# Substitutions in a nanobody directed at a PRC-barrel protein

The target was a PRC-barrel domain-containing protein from Myxococcaceae, possibly a single domain of it: MFNPADIQKGMTTRDRDGENLGSILSVDAAGFLLEKGQFFPRDYRVSFSEVTDIDGDDVYLREDLASLPGVRPDVLAARGALPRPAPLRHDLTGALGASSGDWDG

The starting binder was a nanobody (VHH) of 114 residues: QVQLVESGGGLVQVGGSLRLSCVVSGSYDTSDPMGWYRQAPGKRREMVADIRRSGRTNYAGSVKGRFTISRDNAKKTSYLQMNNVKPEDTGVYYCRLMGKTSYWGQGTQVTVSS

Predicted complex (target, then binder):
Amino acid sequence: MFNPADIQKGMTTRDRDGENLGSILSVDAAGFLLEKGQFFPRDYRVSFSEVTDIDGDDVYLREDLASLPGVRPDVLAARGALPRPAPLRHDLTGALGASSGDWDG
Amino acid sequence: QVQLVESGGGLVQVGGSLRLSCVVSGSYDTSDPMGWYRQAPGKRREMVADIRRSGRTNYAGSVKGRFTISRDNAKKTSYLQMNNVKPEDTGVYYCRLMGKTSYWGQGTQVTVSS
Repeated sequence: MFNPADIQKGMTTRDRDGENLGSILSVDAAGFLLEKGQFFPRDYRVSFSEVTDIDGDDVYLREDLASLPGVRPDVLAARGALPRPAPLRHDLTGALGASSGDWDG
Repeated sequence: QVQLVESGGGLVQVGGSLRLSCVVSGSYDTSDPMGWYRQAPGKRREMVADIRRSGRTNYAGSVKGRFTISRDNAKKTSYLQMNNVKPEDTGVYYCRLMGKTSYWGQGTQVTVSS
């Protein structure tokens, strides 16, 4: 349960799965605008109806990134090809396999 | 720089239990959300559980009631307790730190055998 009035400029918006979609630039009567990040071609408008939770400075959306309208096509394509595990003992101790960074970048 | 290392994966029998650990090294905000994700062969990576900034937990419907996420900030460690495992839980499990950008571990294999 959340109050839309608690959504403010500067808060972080996350998809259902916690992916950081961007910082809130402005809030109006119907929703808010996210600063352009790596997933959208422009600043991205979100309706208050898409919000499921406010937790600290994080605002969570109902849908995961792949289901949101307007996500860049190259981002959607890239999410199908995820890094594989590094199950070796070496990898368990902090192996270089951690170079796979941000999954959606 | 922040690095995440998962451990505790392996072979587990249907109905059994397994505890995964994720140790975070480097300097980070311990209030940043953390989560566990998994990927089965041929499928997209999916969220399993997360701990949000307030400490509240969130679970995928398929694991709710069977898996428990927790964290110990003094040890810089996140845990995923997997109970009553099923064949569909087989996959690579990844730890994630969700700050301004996400940091991912390399993954640990969990294989559920009958």

The site combined strand residues of the target (Arg14, Tyr60 and the acidic Asp53, Asp55 and Asp58) with a loop running from Arg16 to Asn20. The binder's CDR2 faced the acidic patch, while its CDR3 and nearby framework met the loop and Arg14. Residues are numbered sequentially along each chain, without an antibody numbering scheme.

All structures and binding effects here are model predictions, not experimental findings. Each variant was made from, and compared with, the best design up to that point, called the template.

## The charged contacts of CDR2 and CDR3

The first variant combined R56Y, N58S and R96M. The binder's Arg56 had formed salt bridges with target Asp53 and Asp55 and a hydrogen bond to the backbone of Ile54, while Asn58 had no consistent partner. Arg96 had paired with target Glu19 and hydrogen-bonded to the backbone of Asp17. Predicted binding was greatly weakened relative to the template. The variant could not be placed reliably on the target. Removing positive charge opposite an acidic surface may have contributed, but no single substitution could be blamed.

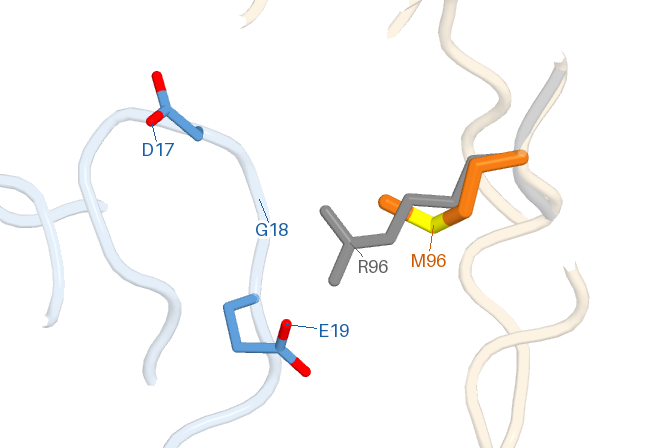
R96M beside target Asp17, Gly18 and Glu19, with the variant laid onto the earlier pose, the old side chain gray, the new one orange and target residues blue. These views use one predicted model apiece and draw its polar contacts as dashes; the description keeps to bonds found in a majority of the models.

R96I alone replaced the arginine that had engaged target Asp17 and Glu19. The predicted verdict on binding was steady, and the template was retained. Ile96 only grazed Asp17, and in a shifted pose the binder's Arg56 lost its hydrogen bond to Ile54. Binder Ser102, however, gained one to Glu19, which may have offset the missing salt bridge.

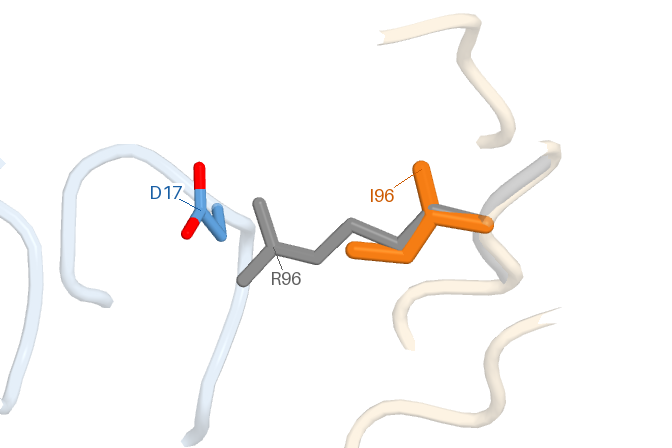
R96I beside target Asp17, with the old binder laid onto the new pose.

R53Y altered a binder arginine in mixed surroundings. Arg53 had formed a salt bridge with target Asp58 and a backbone hydrogen bond to Asp55, but it also lay near the like charge of Arg14. With this substitution, recognition of the target was predicted to deteriorate sharply. No dependable pose emerged. A rigid, neutral ring could not preserve the ion pair and may have been hard to accommodate.

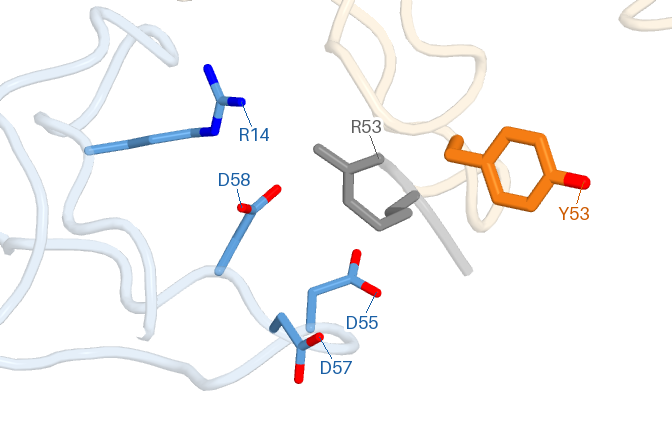
R53Y among target Arg14, Asp55, Asp57 and Asp58.

G99V added a branched side chain in CDR3, where the glycine had only brushed target Arg14 and Asn20. The computed result pointed to a probable loss in affinity. Val99 made the same marginal contacts, while the pose moved and binder Arg56 lost its hydrogen bond to target Ile54. Valine restricts the backbone, and here it may have disturbed the loop without adding useful packing.

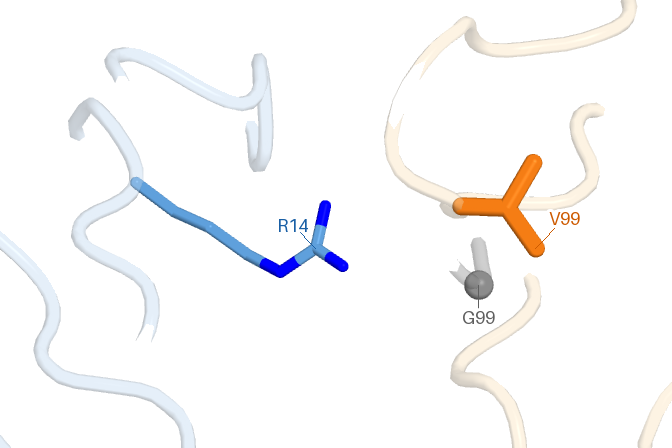
G99V near target Arg14.

R53H returned to the binder arginine that lay between target Asp58 and Arg14. The predicted outcome for engagement of the target was a loss, though a smaller one than with tyrosine. Again the complex could not be modelled with confidence. Histidine is shorter than arginine and mostly uncharged at neutral pH, so it was probably a poor partner for Asp58.

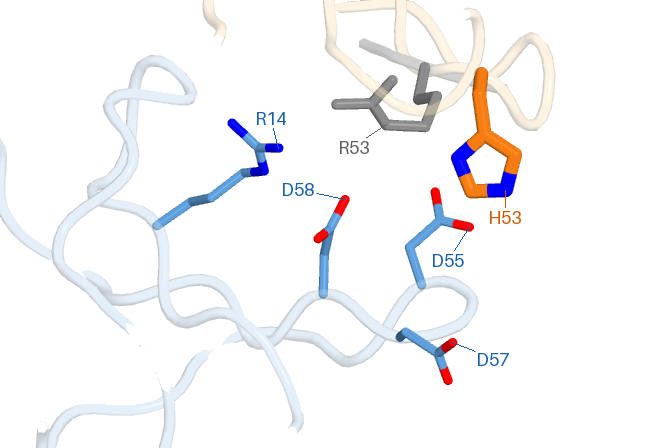
R53H among target Arg14, Asp55, Asp57 and Asp58.

R52W replaced the neighboring binder arginine, which had paired with target Asp53 and rested against Asp55 and Tyr60. Predicted affinity fell steeply, and no credible pose was found. Tryptophan offers a broad packing surface but no charge, whereas arginine could both lie against the tyrosine and meet a carboxylate. The position probably depended on that combination.

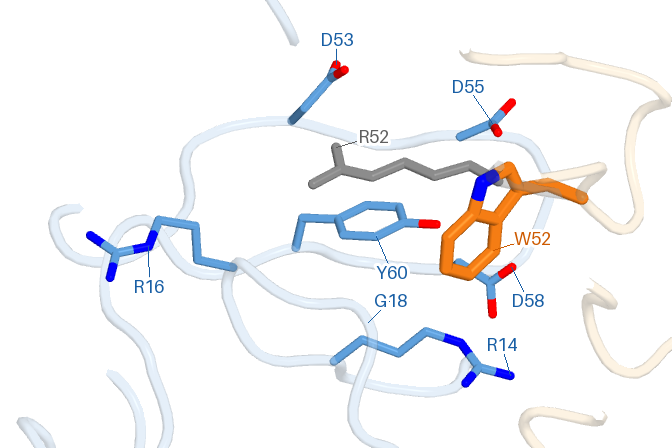
R52W with the surrounding target residues, including Asp53, Asp55 and Tyr60.

S54Y enlarged a binder serine that had hydrogen-bonded to target Asp55 through both backbone and side chain. Modelled binding was essentially unchanged relative to the template, which stayed in place. Tyr54 lay against target Asp55 and Gly56. As the pose adjusted, binder Asp32 gained a salt bridge with Arg14, and Ser102 a hydrogen bond to Glu19. These gains appeared to balance the serine's lost bonds.

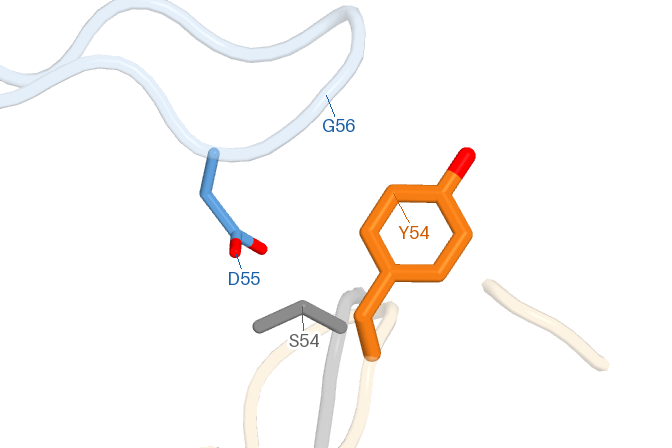
S54Y beside target Asp55 and Gly56.

R53K exchanged one basic side chain for another where the binder's arginine had touched target Asp55 and Asp58 and approached Arg14. The predicted verdict was improved binding, and this variant became the template. Lys53 kept the backbone hydrogen bond to Asp55 and the salt bridge with Asp58, against which it also packed. The close approach to Arg14 disappeared, and binder Ser102 bonded to Glu19 in the shifted pose. Unlike tyrosine or histidine, lysine probably preserved the attraction while easing the repulsion.

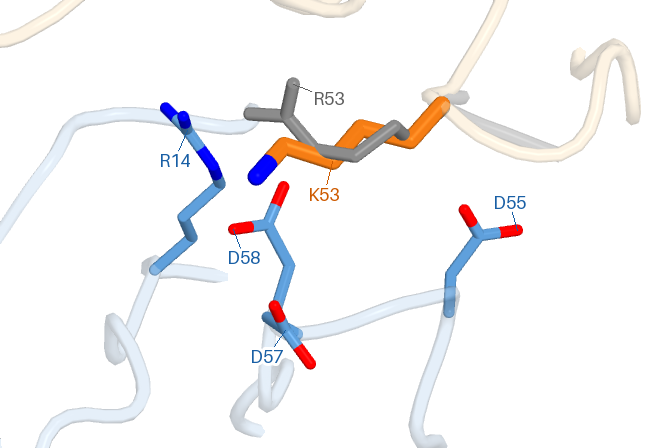
R53K among target Arg14, Asp55, Asp57 and Asp58.

## The loops around target Arg14

D32T removed a negative charge from CDR1, where the aspartate had made only glancing contact with target Arg14. Once it was made, recognition was predicted to deteriorate severely. Thr32 found no lasting partner, binder Pro33 no longer packed against Arg14, and Ser102 lost its bond to Glu19. Charge acts beyond touching distance, so Asp32 may have helped to position CDR1 against Arg14, or to shape the loop itself.

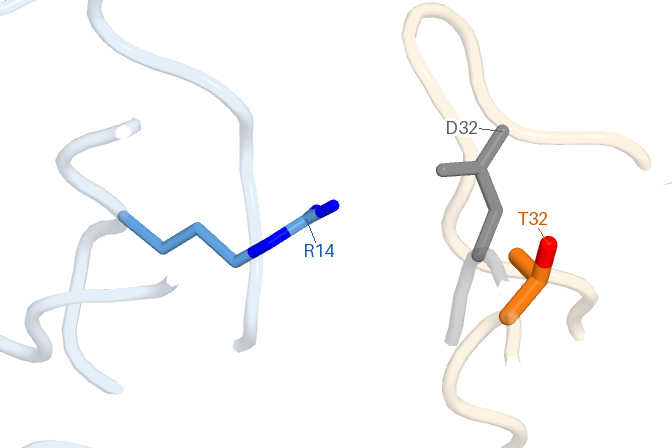
D32T near target Arg14.

R52L, R96S and G99S were introduced together. In the template, Arg52 had engaged target Asp53, Asp55 and Tyr60, Arg96 had bonded to Asp17 and Glu19, and the backbone of Gly99 had hydrogen-bonded to Asn20. The calculation suggested a large loss in affinity. It gave no trustworthy pose. The earlier single substitutions made the removal of Arg52 a plausible cause, but this variant did not isolate it.

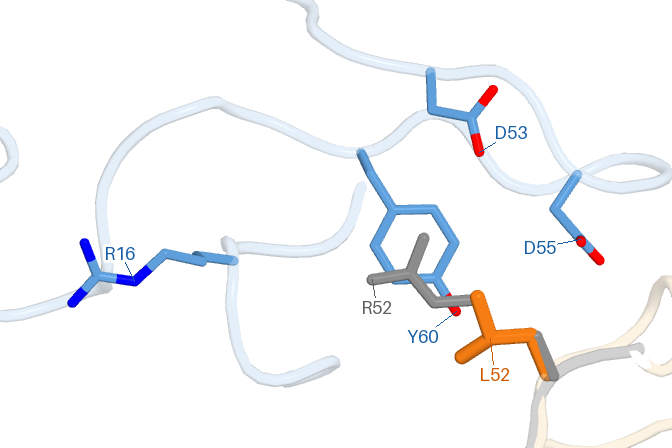
R52L near target Arg16, Asp53, Asp55 and Tyr60, with the variant laid onto the earlier pose.

G99A added just a methyl group to the binder glycine whose backbone had bonded to target Asn20. The predicted outcome for engagement was an improvement, and Ala99 joined Lys53 in the new template. The contacts did not explain the gain: Ala99 merely skimmed Arg14 and Asn20, and Lys53 stopped packing against target Asp58. Alanine may have steadied CDR3 without the crowding of valine, although the two were tested in different templates.

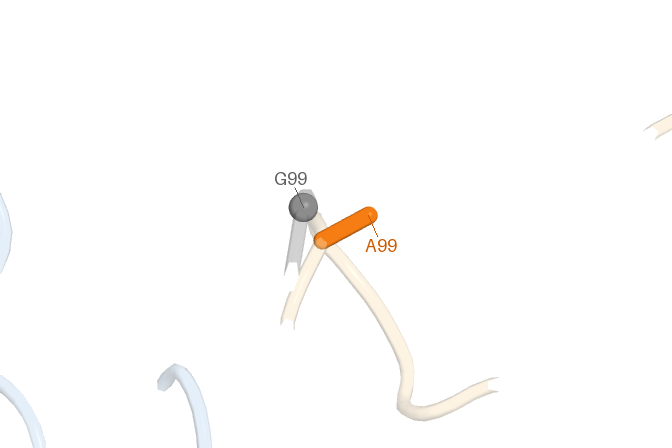
G99A, with no target residue close enough to be drawn.

P33S replaced the CDR1 proline that had packed against target Arg14. Predicted affinity dropped heavily. Ser33 made only faint contact with Tyr60. In the altered pose, binder Lys53 packed against Asp58 again and Ala99 gained a backbone hydrogen bond to Arg14. However, the template's salt bridge from Asp32 to Arg14 was lost, as were the bonds from Arg96 and Ser102 to Glu19. The proline ring had probably both supplied packing and fixed the shape of the loop.

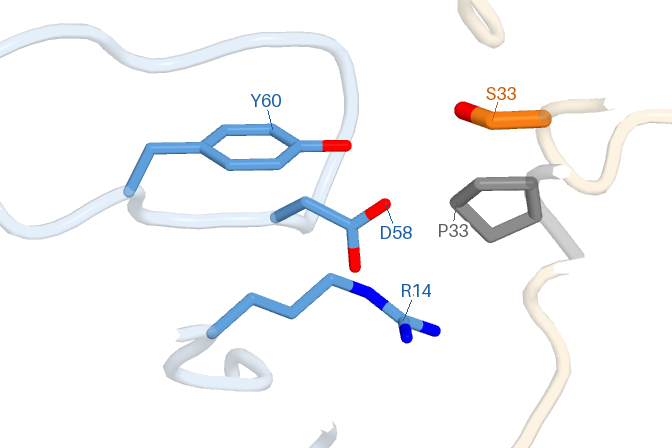
P33S among target Arg14, Asp58 and Tyr60.

## The acidic patch and CDR1

R56H shortened the binder side chain that had formed salt bridges with target Asp53 and Asp55. Computed binding was about the same as that of the template, and the substitution was not carried forward. The pose shifted, and His56 scarcely reached Asp55. The ion pairs of Arg56 thus appeared to contribute little, perhaps because binder Arg52 already served the same aspartates.

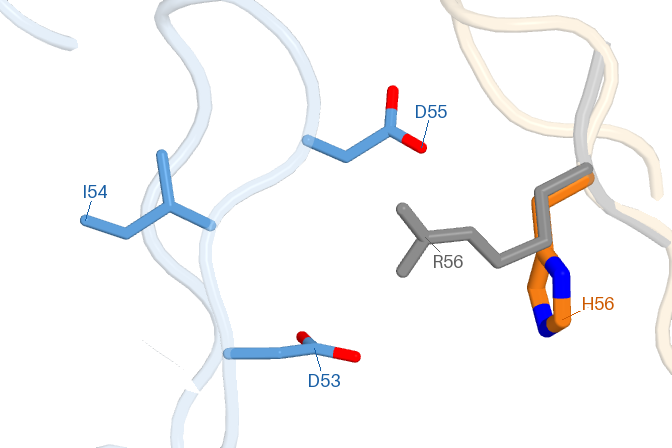
R56H beside target Asp53, Ile54 and Asp55.

T30S removed a methyl group from a CDR1 residue that had no regular contact with the target. The predicted verdict was again steady, leaving the template as it was. Although the pose moved, Ser30 also stayed clear of the target, consistent with a conservative change outside the interface.

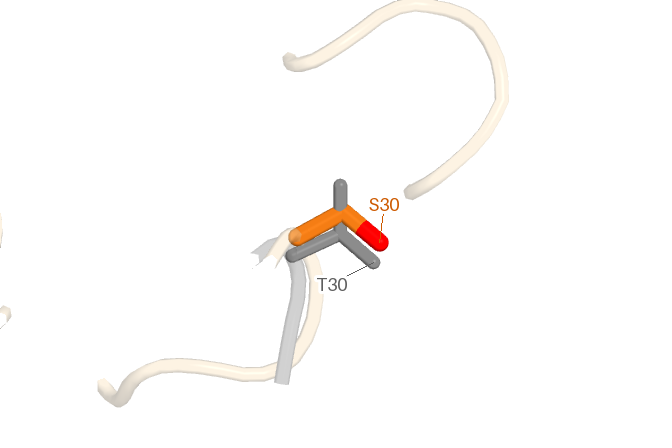
T30S, with the old binder laid onto the new pose and no target residue close enough to be drawn.

P33I put a larger hydrophobic side chain in place of the binder proline that lay against target Arg14. Recognition was predicted to deteriorate markedly. Ile33 packed more widely, against Arg14, Gly18 and Tyr60. Binder Ser31 gained a backbone hydrogen bond to Arg14, Arg52 a hydrogen bond to Tyr60, and Arg56 some packing against Asp55. Yet Lys53 lost its bonds to Asp55 and Asp58, and Ser54 lost its backbone bond to Asp55. Since both a polar and a hydrophobic replacement had fared badly, the particular geometry of proline probably mattered more than the extent of packing.

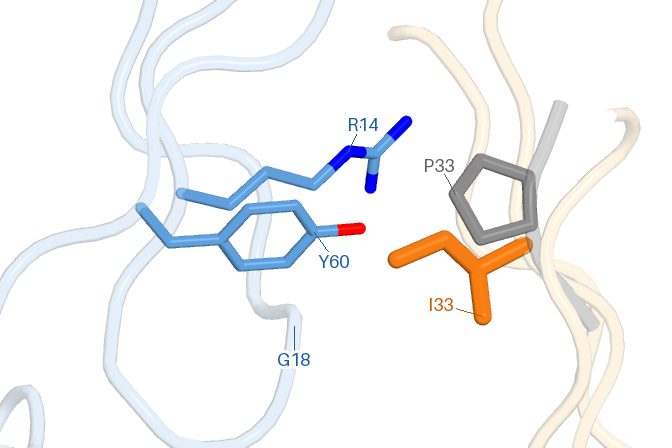
P33I among target Arg14, Gly18 and Tyr60, with the old binder laid onto the new pose.

## The framework face and CDR2

S31N, R56K and R96I were combined in one variant. The binder's Ser31 had lacked a stable contact, Arg56 had paired with target Asp53 and Asp55, and Arg96 had engaged Asp17 and Glu19. The model indicated a probable gain in affinity, and all three substitutions passed into the template.

Asn31 remained off the target, Lys56 kept the salt bridge with Asp53, and Ile96 lightly touched Glu19 and Arg79. The shifted pose brought framework Arg44 against target Gly80 and Met47 against Asp17. It also placed binder Asp50 near the like charge of Asp17, ended the packing of Arg52 on Asp55, and cost Lys53 its bonds to Asp55 and Asp58. The added framework contact may have outweighed these costs. No substitution could be credited individually, and R96I alone had been neutral in the starting design.

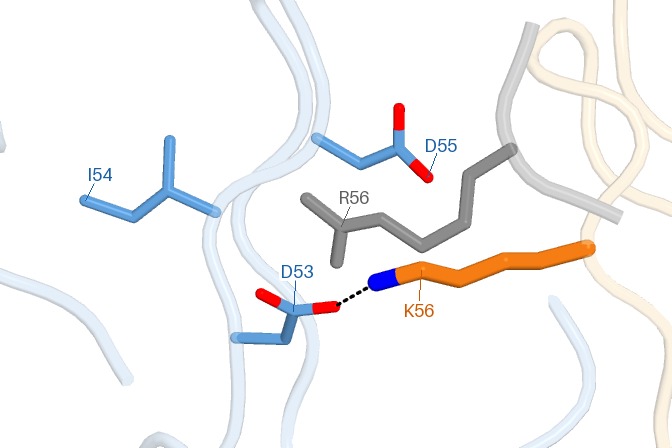
R56K beside target Asp53, Ile54 and Asp55.

S54I replaced the binder serine whose hydroxyl still hydrogen-bonded to target Asp55. The predicted outcome for engagement was a large loss, so the template stood. No reliable pose was obtained. Isoleucine has no hydroxyl and branches close to the backbone, which may have strained this part of CDR2. Tyrosine had been tolerated in the starting design, so bulk alone was an unlikely explanation. The serine's bond may also have mattered more once Lys53 had let go of Asp55.

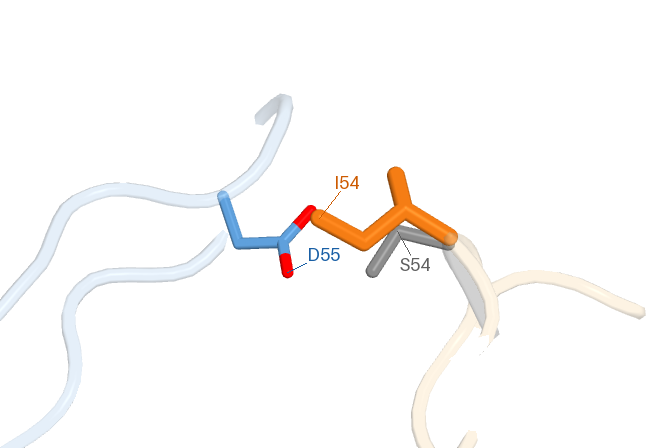
S54I beside target Asp55, with the variant laid onto the earlier pose.

## The assembled interface

The best design carried S31N, R53K, R56K, R96I and G99A: QVQLVESGGGLVQVGGSLRLSCVVSGSYDTNDPMGWYRQAPGKRREMVADIRKSGKTNYAGSVKGRFTISRDNAKKTSYLQMNNVKPEDTGVYYCILMAKTSYWGQGTQVTVSS

It was predicted to bind far better than the starting nanobody, with a confidently modelled interface.

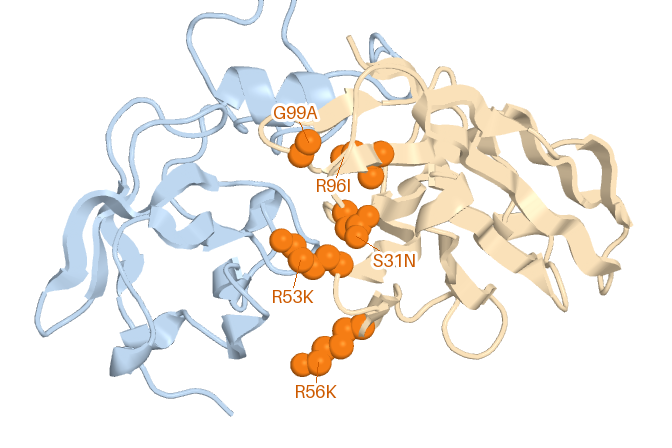
The final complex, with the target pale blue, the binder pale orange and side chains that differ from the start as orange spheres.

At the target's acidic patch, the predictions favored a basic, polar CDR2. Binder Arg52 paired with Asp53 and Asp55 and lay against Tyr60, while Ser54 hydrogen-bonded to Asp55. Lysine was the best residue tried at position 53, even though its salt bridge did not persist. Position 56, where lysine paired with Asp53, was more permissive. At target Arg14, the predictions favored an acidic residue at binder position 32 and proline at 33.

Along the target loop, binder Met47 and Met98 supplied packing, Asn58 hydrogen-bonded to Asp17, and the backbones of Met98 and Ala99 bonded to Arg14 and Asn20. Beyond it, Ser102 bonded to target Glu19 and Arg79, Trp104 packed against Arg79, and Arg44 met Gly80 and Ala81. Most of these positions were not tested individually. Position 99 did best with a small alanine, and position 96 did not need a charge.

The predictions argued against neutral aromatic rings at binder positions 52 and 53, against β-branched side chains at 54 and 99, and against disturbing Asp32 or Pro33.